Designing a nanobody against a DUF211 domain-containing protein

The target is a DUF211 domain-containing protein from unclassified Candidatus Bathyarchaeota.

Target sequence: MGKQRPQLSKVVLDVLKPHRPSVVELGKALSQLPGVLSINITLGEVDVDTESVKITIEGNGLNYEEIEKTIKRFGAAIHSIDEVIYS

Starting nanobody, numbered sequentially along the chain: QVQLQESGGGLVQAGGSLRLSCAASGSTSSITVMGWYRQAPGKEREFVAAIILVGGASYADSVKGRFTISRDNAKNTVYLQMNSLKPEDTAVYYCAVKSFRSSRPAYWGQGTQVTVSS

Modelled complex:
Amino acid sequence: MGKQRPQLSKVVLDVLKPHRPSVVELGKALSQLPGVLSINITLGEVDVDTESVKITIEGNGLNYEEIEKTIKRFGAAIHSIDEVIYS
Amino acid sequence: QVQLQESGGGLVQAGGSLRLSCAASGSTSSITVMGWYRQAPGKEREFVAAIILVGGASYADSVKGRFTISRDNAKNTVYLQMNSLKPEDTAVYYCAVKSFRSSRPAYWGQGTQVTVSS
Repeated sequence: MGKQRPQLSKVVLDVLKPHRPSVVELGKALSQLPGVLSINITLGEVDVDTESVKITIEGNGLNYEEIEKTIKRFGAAIHSIDEVIYS
Repeated sequence: QVQLQESGGGLVQAGGSLRLSCAASGSTSSITVMGWYRQAPGKEREFVAAIILVGGASYADSVKGRFTISRDNAKNTVYLQMNSLKPEDTAVYYCAVKSFRSSRPAYWGQGTQVTVSS
């Protein structure tokens, strides 16, 4: 067997989004990205103008740049990357 | 500290348009959301519109389709294009900003009067 490099397998993101599109729509868009096996979006604070979410993405060979682009396409801001796993 | 300077208010006939501007200065690096609120006499201050990034705007139902919020990040400036104005839009309009996890705006402008005559 040849050597294998660890690949990005989990990210946890702290995100602020507009109310629309919904967390369901965001989760669907993220689930269509290559390598994604599961998406968990937990709604935090909901304010009159925005809502905060914790997004947990697990998979094999995740592409962070595509994840970030997808989130930004929804008009959302990524505050922090709270966890990463390469495996 | 953040200072907010609004401009663009005034008197306009119903059906007309106004464009409000709000420039942020000072310690602006923590600003995540910029928005507009309004307060008519005898009423509570109410949400009008907010923006996180280009394409990430939210609007109160009463202004959807008539008002457009936009943001120029290079100038730390937010705009509110108000079209098809109604007498019910008469209010003092306040620019407001908040950081990522604030439930309420941290900084407010002094307000600009918008008066819509019938």

All structures and binding outcomes described here are computational predictions, not measurements.

1. The CDR3 swap F100L is predicted to weaken binding greatly. In the starting design, Phe100 rests against the target's Asp14, Val15, Leu16 and His79, whereas the mutant cannot be placed reliably on the target. Leucine is also hydrophobic, but probably cannot cover this patch as a broad, flat ring does.

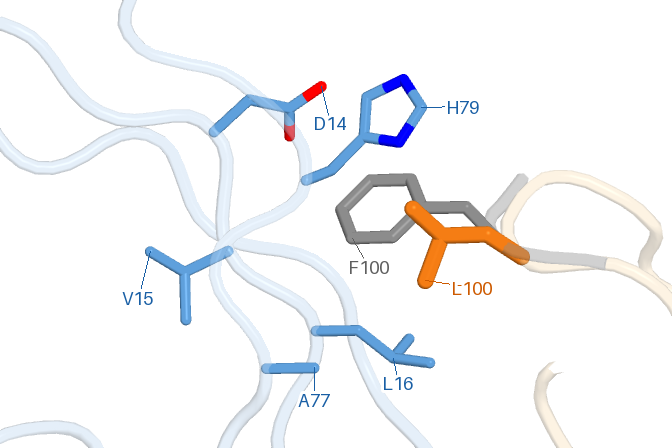
F100L near target Asp14, Val15, Leu16 and His79, with the old side chain gray, the new one orange and target residues blue. Here and below, any dashes link polar atoms that lie close in one sampled model; only those that persist from model to model count as bonds in the text.

2. With V33E in CDR1, predicted binding is much weaker. Val33 sits against target Thr50, and the glutamate mutant has no dependable binding geometry. A negative charge may be unwelcome on a target loop that already carries Asp47 and Asp49. The starting design remains the incumbent, or best so far.

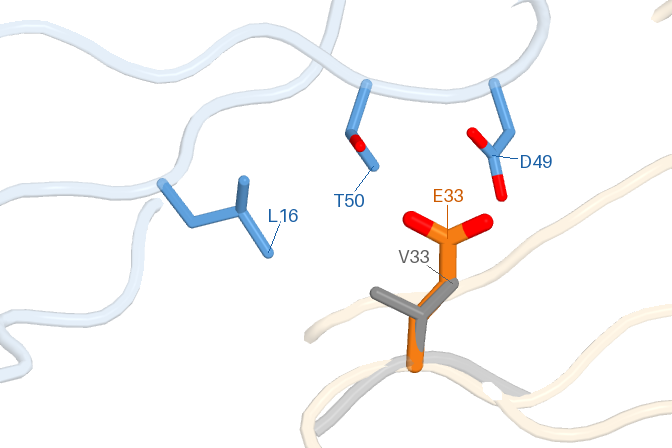
V33E, overlaid on the earlier pose, beside target Leu16, Asp49 and Thr50.

3. Together, T32S in CDR1 and A50S and A57P in CDR2 are predicted to strengthen binding. Ser50 keeps alanine's contact with target Asp49 and adds a hydrogen bond to it. Ser32 only grazes target Leu16, where threonine packed, and position 57 stays at the edge of target Pro18. The hydrogen bond is a plausible source of the gain, but no swap is isolated. All three pass into the new incumbent.

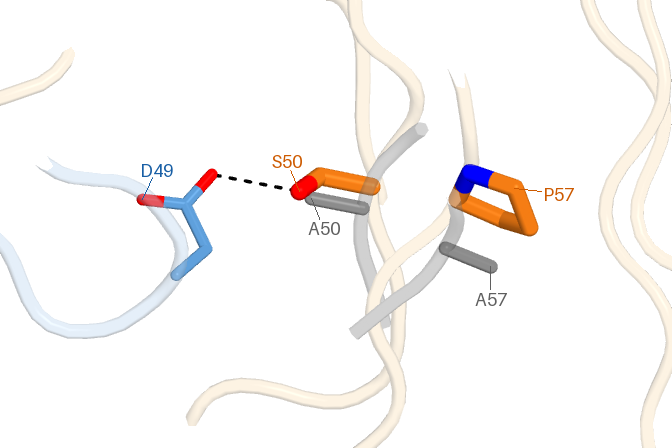
A50S and A57P, shown with target Asp49.

4. R104G, in CDR3, is also predicted to strengthen binding. Arg104 has no lasting contact with the target, while Gly104 forms a backbone hydrogen bond to target Asp47. Glycine's flexibility may let the loop bring its main chain within reach. The swap is kept.

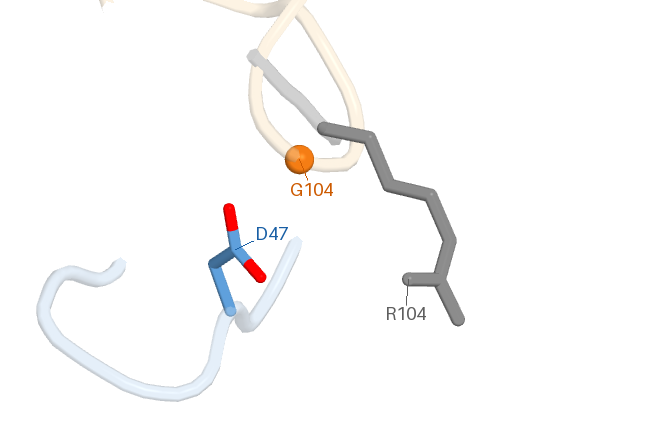
R104G, shown with target Asp47.

5. The CDR3 swap R101L sharply weakens predicted binding. Arg101 forms a salt bridge with target Asp14, which uncharged leucine cannot replace, and the mutant's position on the target becomes uncertain. The charge pair appears to be an anchor, and the incumbent retains it.

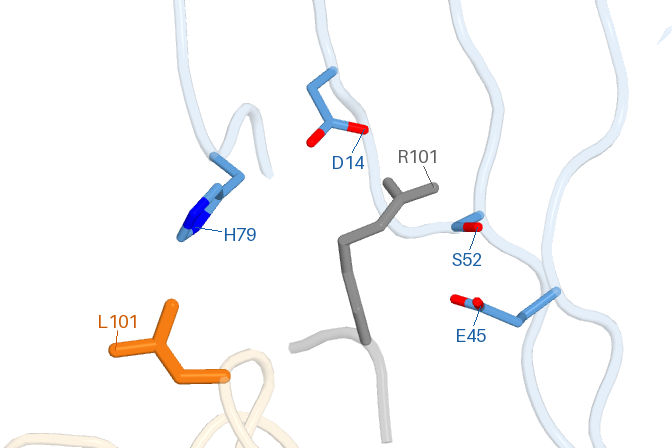
R101L, overlaid on the earlier pose, near target Asp14, Glu45, Ser52 and His79.

6. F100L, now made in the current incumbent, is predicted to weaken binding severely. This time the model shows what is lost: Leu100 still meets target Leu16 and His79, but gives up phenylalanine's packing against Asp14 and Val15. This supports the inference that the patch needs the ring's breadth. Phe100 stays.

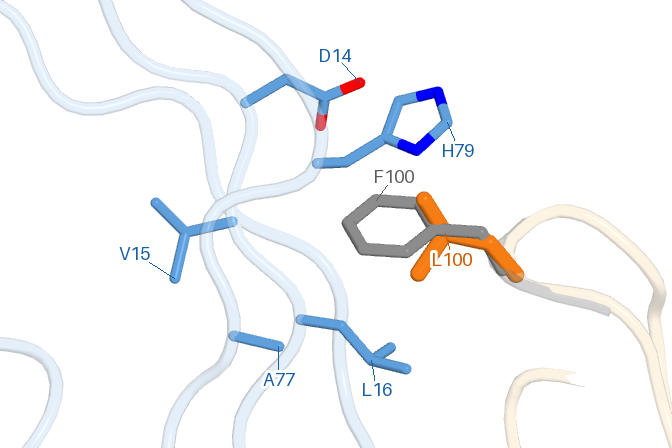
F100L among target Asp14, Val15, Leu16, Ala77 and His79.

7. Combining G56P and S58T in CDR2 with R101H in CDR3 is expected to weaken binding greatly. Gly56 shares a backbone hydrogen bond with target Gly75; proline, which has no amide hydrogen, lies against target Phe74 instead. Thr58 still touches target Asp49 but loses serine's hydrogen bond to its backbone. His101 trades the Asp14 salt bridge for packing and a hydrogen bond with target His79, and binder Val54 parts from target Ala77. The new contacts apparently fail to repay these losses, though the blame cannot be divided. None of the swaps is kept.

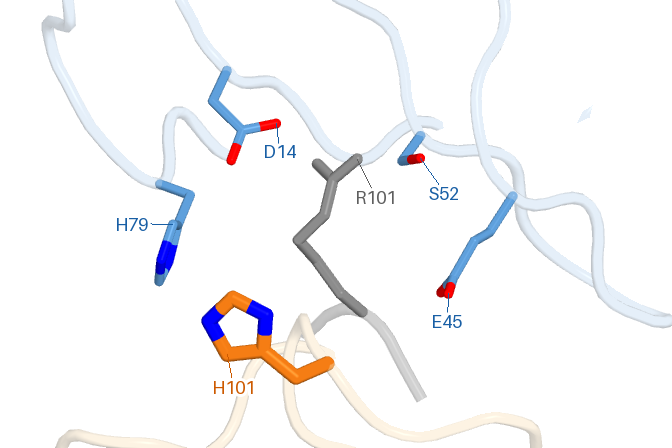
R101H near target Asp14, Glu45, Ser52 and His79.

8. A mutant carrying S50Y and G56H in CDR2 and K98T in CDR3 has far weaker predicted binding. In the incumbent, Ser50 and Gly56 hydrogen-bond to target Asp49 and Gly75, respectively, while Lys98 forms salt bridges with target Asp47 and Asp49 and a hydrogen bond with Thr50. No trustworthy complex emerges for the mutant, which is set aside. Added bulk at two small positions, the lost charge, or both could be responsible.

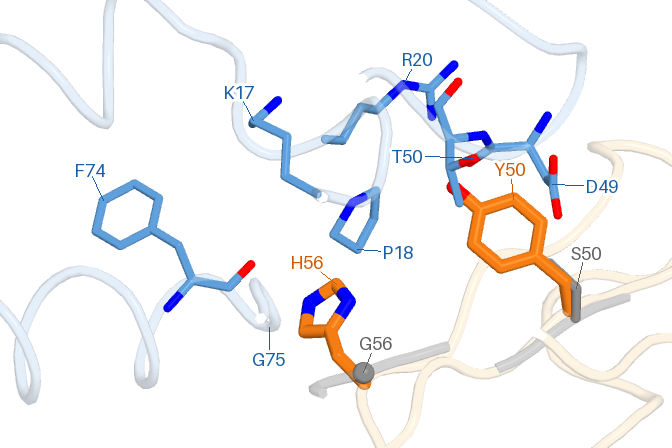
S50Y and G56H, overlaid on the earlier pose, near target Pro18, Asp49, Thr50 and Gly75.

9. On its own, S50N is predicted to weaken binding greatly. Asparagine could in principle hydrogen-bond to target Asp49 as serine does, yet the mutant finds no settled position. Since the starting alanine is accommodated, size probably limits this site more than polarity does.

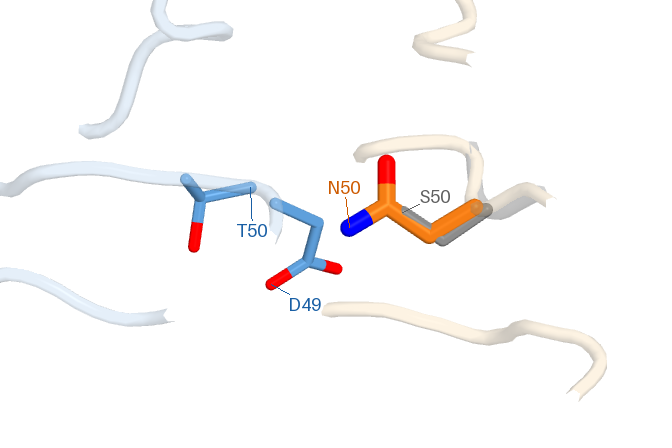
S50N, overlaid on the earlier pose, beside target Asp49 and Thr50.

10. Predicted binding also weakens steeply with S50R. Arginine might seem a natural partner for target Asp49, but no reliable complex replaces the one in which serine bonds to that residue. A complementary charge is presumably of little use if the side chain has no room. The incumbent keeps Ser50.

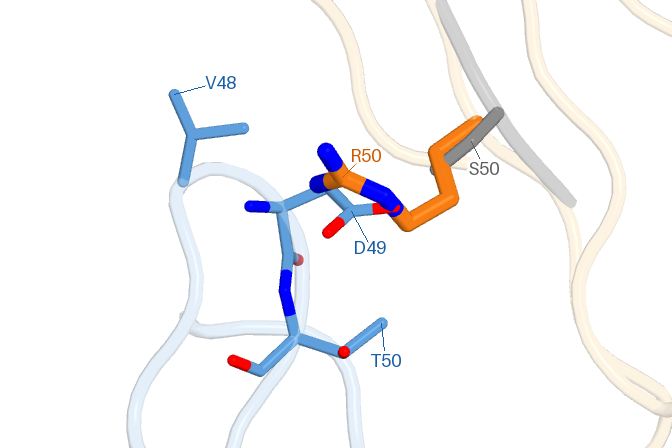
S50R, overlaid on the earlier pose, beside target Val48, Asp49 and Thr50.

11. K98Y is predicted to weaken binding by a wide margin. Tyrosine is bulky and neutral, so it cannot reproduce lysine's salt bridges to target Asp47 and Asp49, and the mutant's placement is unresolved. The acidic loop seems to need a positive partner here, and Lys98 remains.

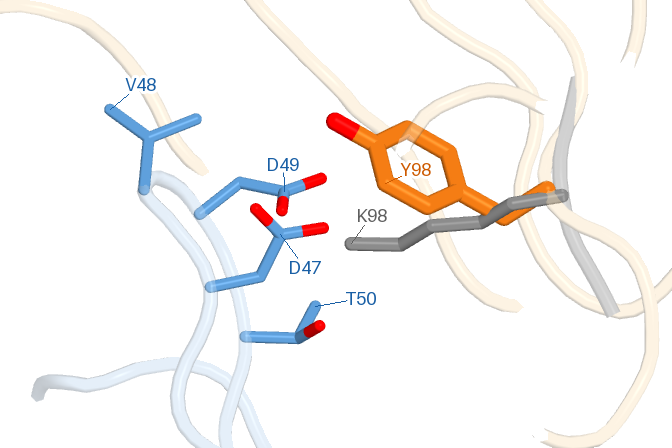
K98Y, overlaid on the earlier pose, facing target Asp47, Val48, Asp49 and Thr50.

12. Making S32V in CDR1, I52V in CDR2 and F100T in CDR3 greatly weakens expected binding. Ser32 only brushes target Leu16, but Ile52 nestles against target Leu16, Lys17, Pro18 and Thr50, and Phe100 covers the neighboring patch. The mutant yields no convincing complex and is dropped. Shrinking two central packing residues is a likely cause, consistent with F100L, although the individual effects are unknown.

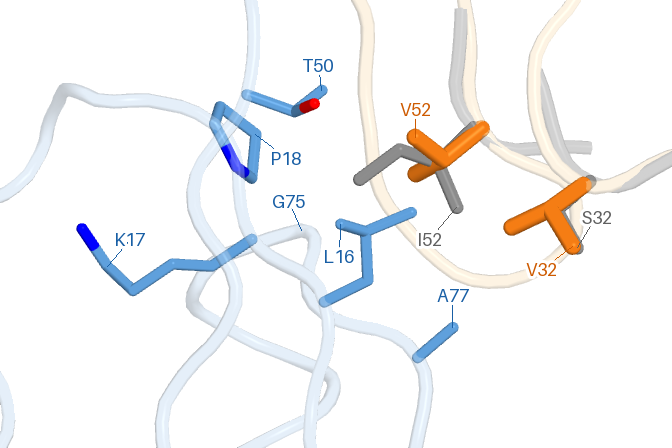
I52V and S32V, overlaid on the earlier pose, near target Leu16, Lys17, Pro18 and Thr50.

13. The CDR2 swap V54G is predicted to strengthen binding. Val54 packs against target Ala77, whereas glycine only skims Ala76 and Ala77, so local packing does not explain the gain. Elsewhere, binder Lys64 is no longer close to the like-charged target Arg20. A more flexible loop may allow a small shift that eases this repulsion. The mutant becomes the incumbent.

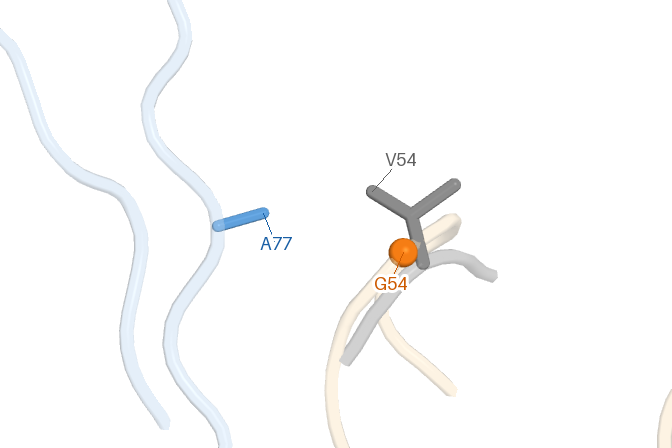
V54G beside target Ala77.

14. K98N is predicted to weaken binding. Asn98 makes only marginal contact with target Asp47, losing both salt bridges and the hydrogen bond to target Thr50. Binder Arg101 gains packing against target Glu45 and Ser52, apparently too little to compensate. The setback is smaller than with tyrosine, but again points to the value of the positive charge, and the incumbent stands.

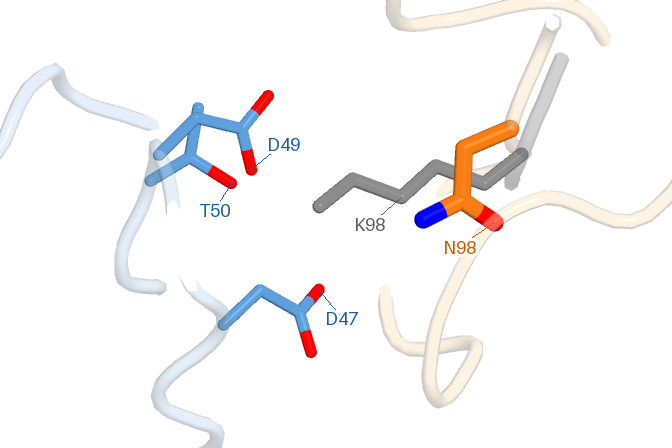
K98N facing target Asp47, Asp49 and Thr50.

15. With L53V and G55K in CDR2 and F100Y in CDR3, binding is predicted to weaken greatly. Leu53 and Gly55 lie at the fringe of the interface, the first near target Ala77 and the second near Gly75, Ala76 and Ala77. Phe100 by now contacts target Ser52 as well as its earlier partners. The mutant has no well-defined bound arrangement and is not kept. The long lysine or the added hydroxyl may crowd the surface, but neither is tested alone.

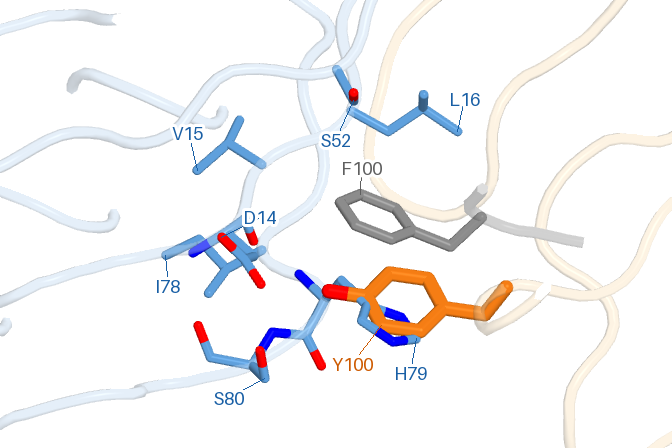
F100Y, overlaid on the earlier pose, among target Asp14, Val15, Leu16, Ser52 and His79.

16. S50D and P57N in CDR2, together with G104N in CDR3, leave predicted binding far weaker. The incumbent's Ser50 bonds to target Asp49, its Pro57 lightly touches target Pro18, and its Gly104 backbone bonds to target Asp47. The mutant's fit cannot be modelled with confidence. Asp50 would put like charges side by side, and Asn104 may restrict the loop, but their effects cannot be separated.

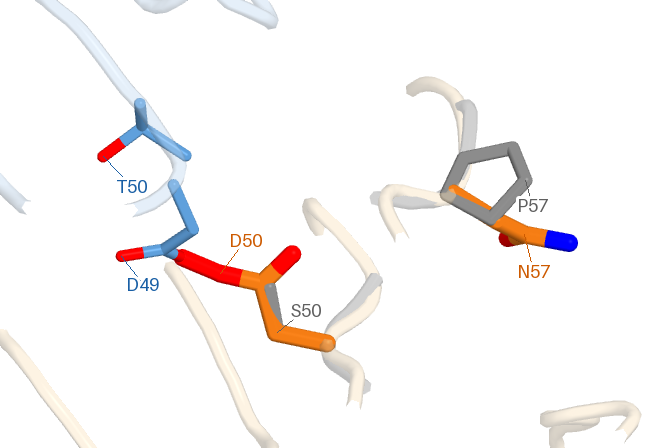
S50D and P57N, shown with target Asp49 and Thr50.

The best design overall is mutant 13, which carries T32S, A50S, V54G, A57P and R104G. It has a confidently modelled interface and is predicted to bind far more strongly than the starting nanobody.

Final sequence: QVQLQESGGGLVQAGGSLRLSCAASGSTSSISVMGWYRQAPGKEREFVASIILGGGPSYADSVKGRFTISRDNAKNTVYLQMNSLKPEDTAVYYCAVKSFRSSGPAYWGQGTQVTVSS

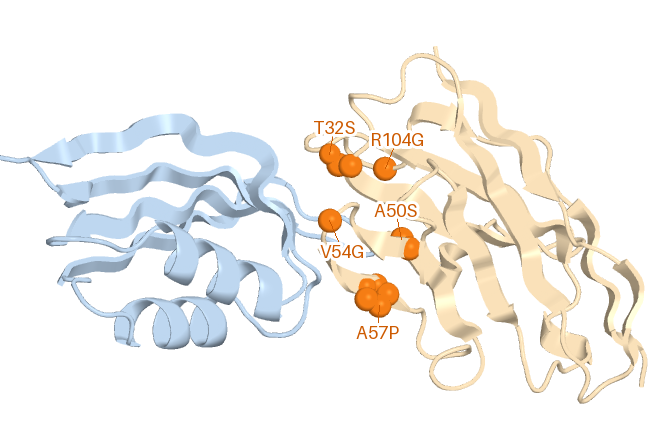
The whole final complex, with the target pale blue, the binder pale orange and side chains that differ from the start as orange spheres.

Against this target, the predictions favor a binder that surrounds the acidic loop from Asp47 to Thr50 with positive charge and compact hydrogen-bonding groups. Binder Lys98 pairs with both aspartates, Ser50 and Ser58 bond to Asp49, and the Gly104 backbone reaches Asp47, while framework Phe47 rests against target Val48 and Asp49. A second positive residue, Arg101, pairs with target Asp14.

On the target strand around Leu16, the predictions favor substantial hydrophobic side chains: phenylalanine at binder position 100, with Ile52 alongside. Near target Gly75 to Ala77 they favor minimal ones, with glycine at binder position 54 and a backbone hydrogen bond from Gly56. They disfavor removing the charge at 98 or 101, replacing the ring at 100, going larger than serine at 50, and placing an acidic side chain near the target's acidic loop.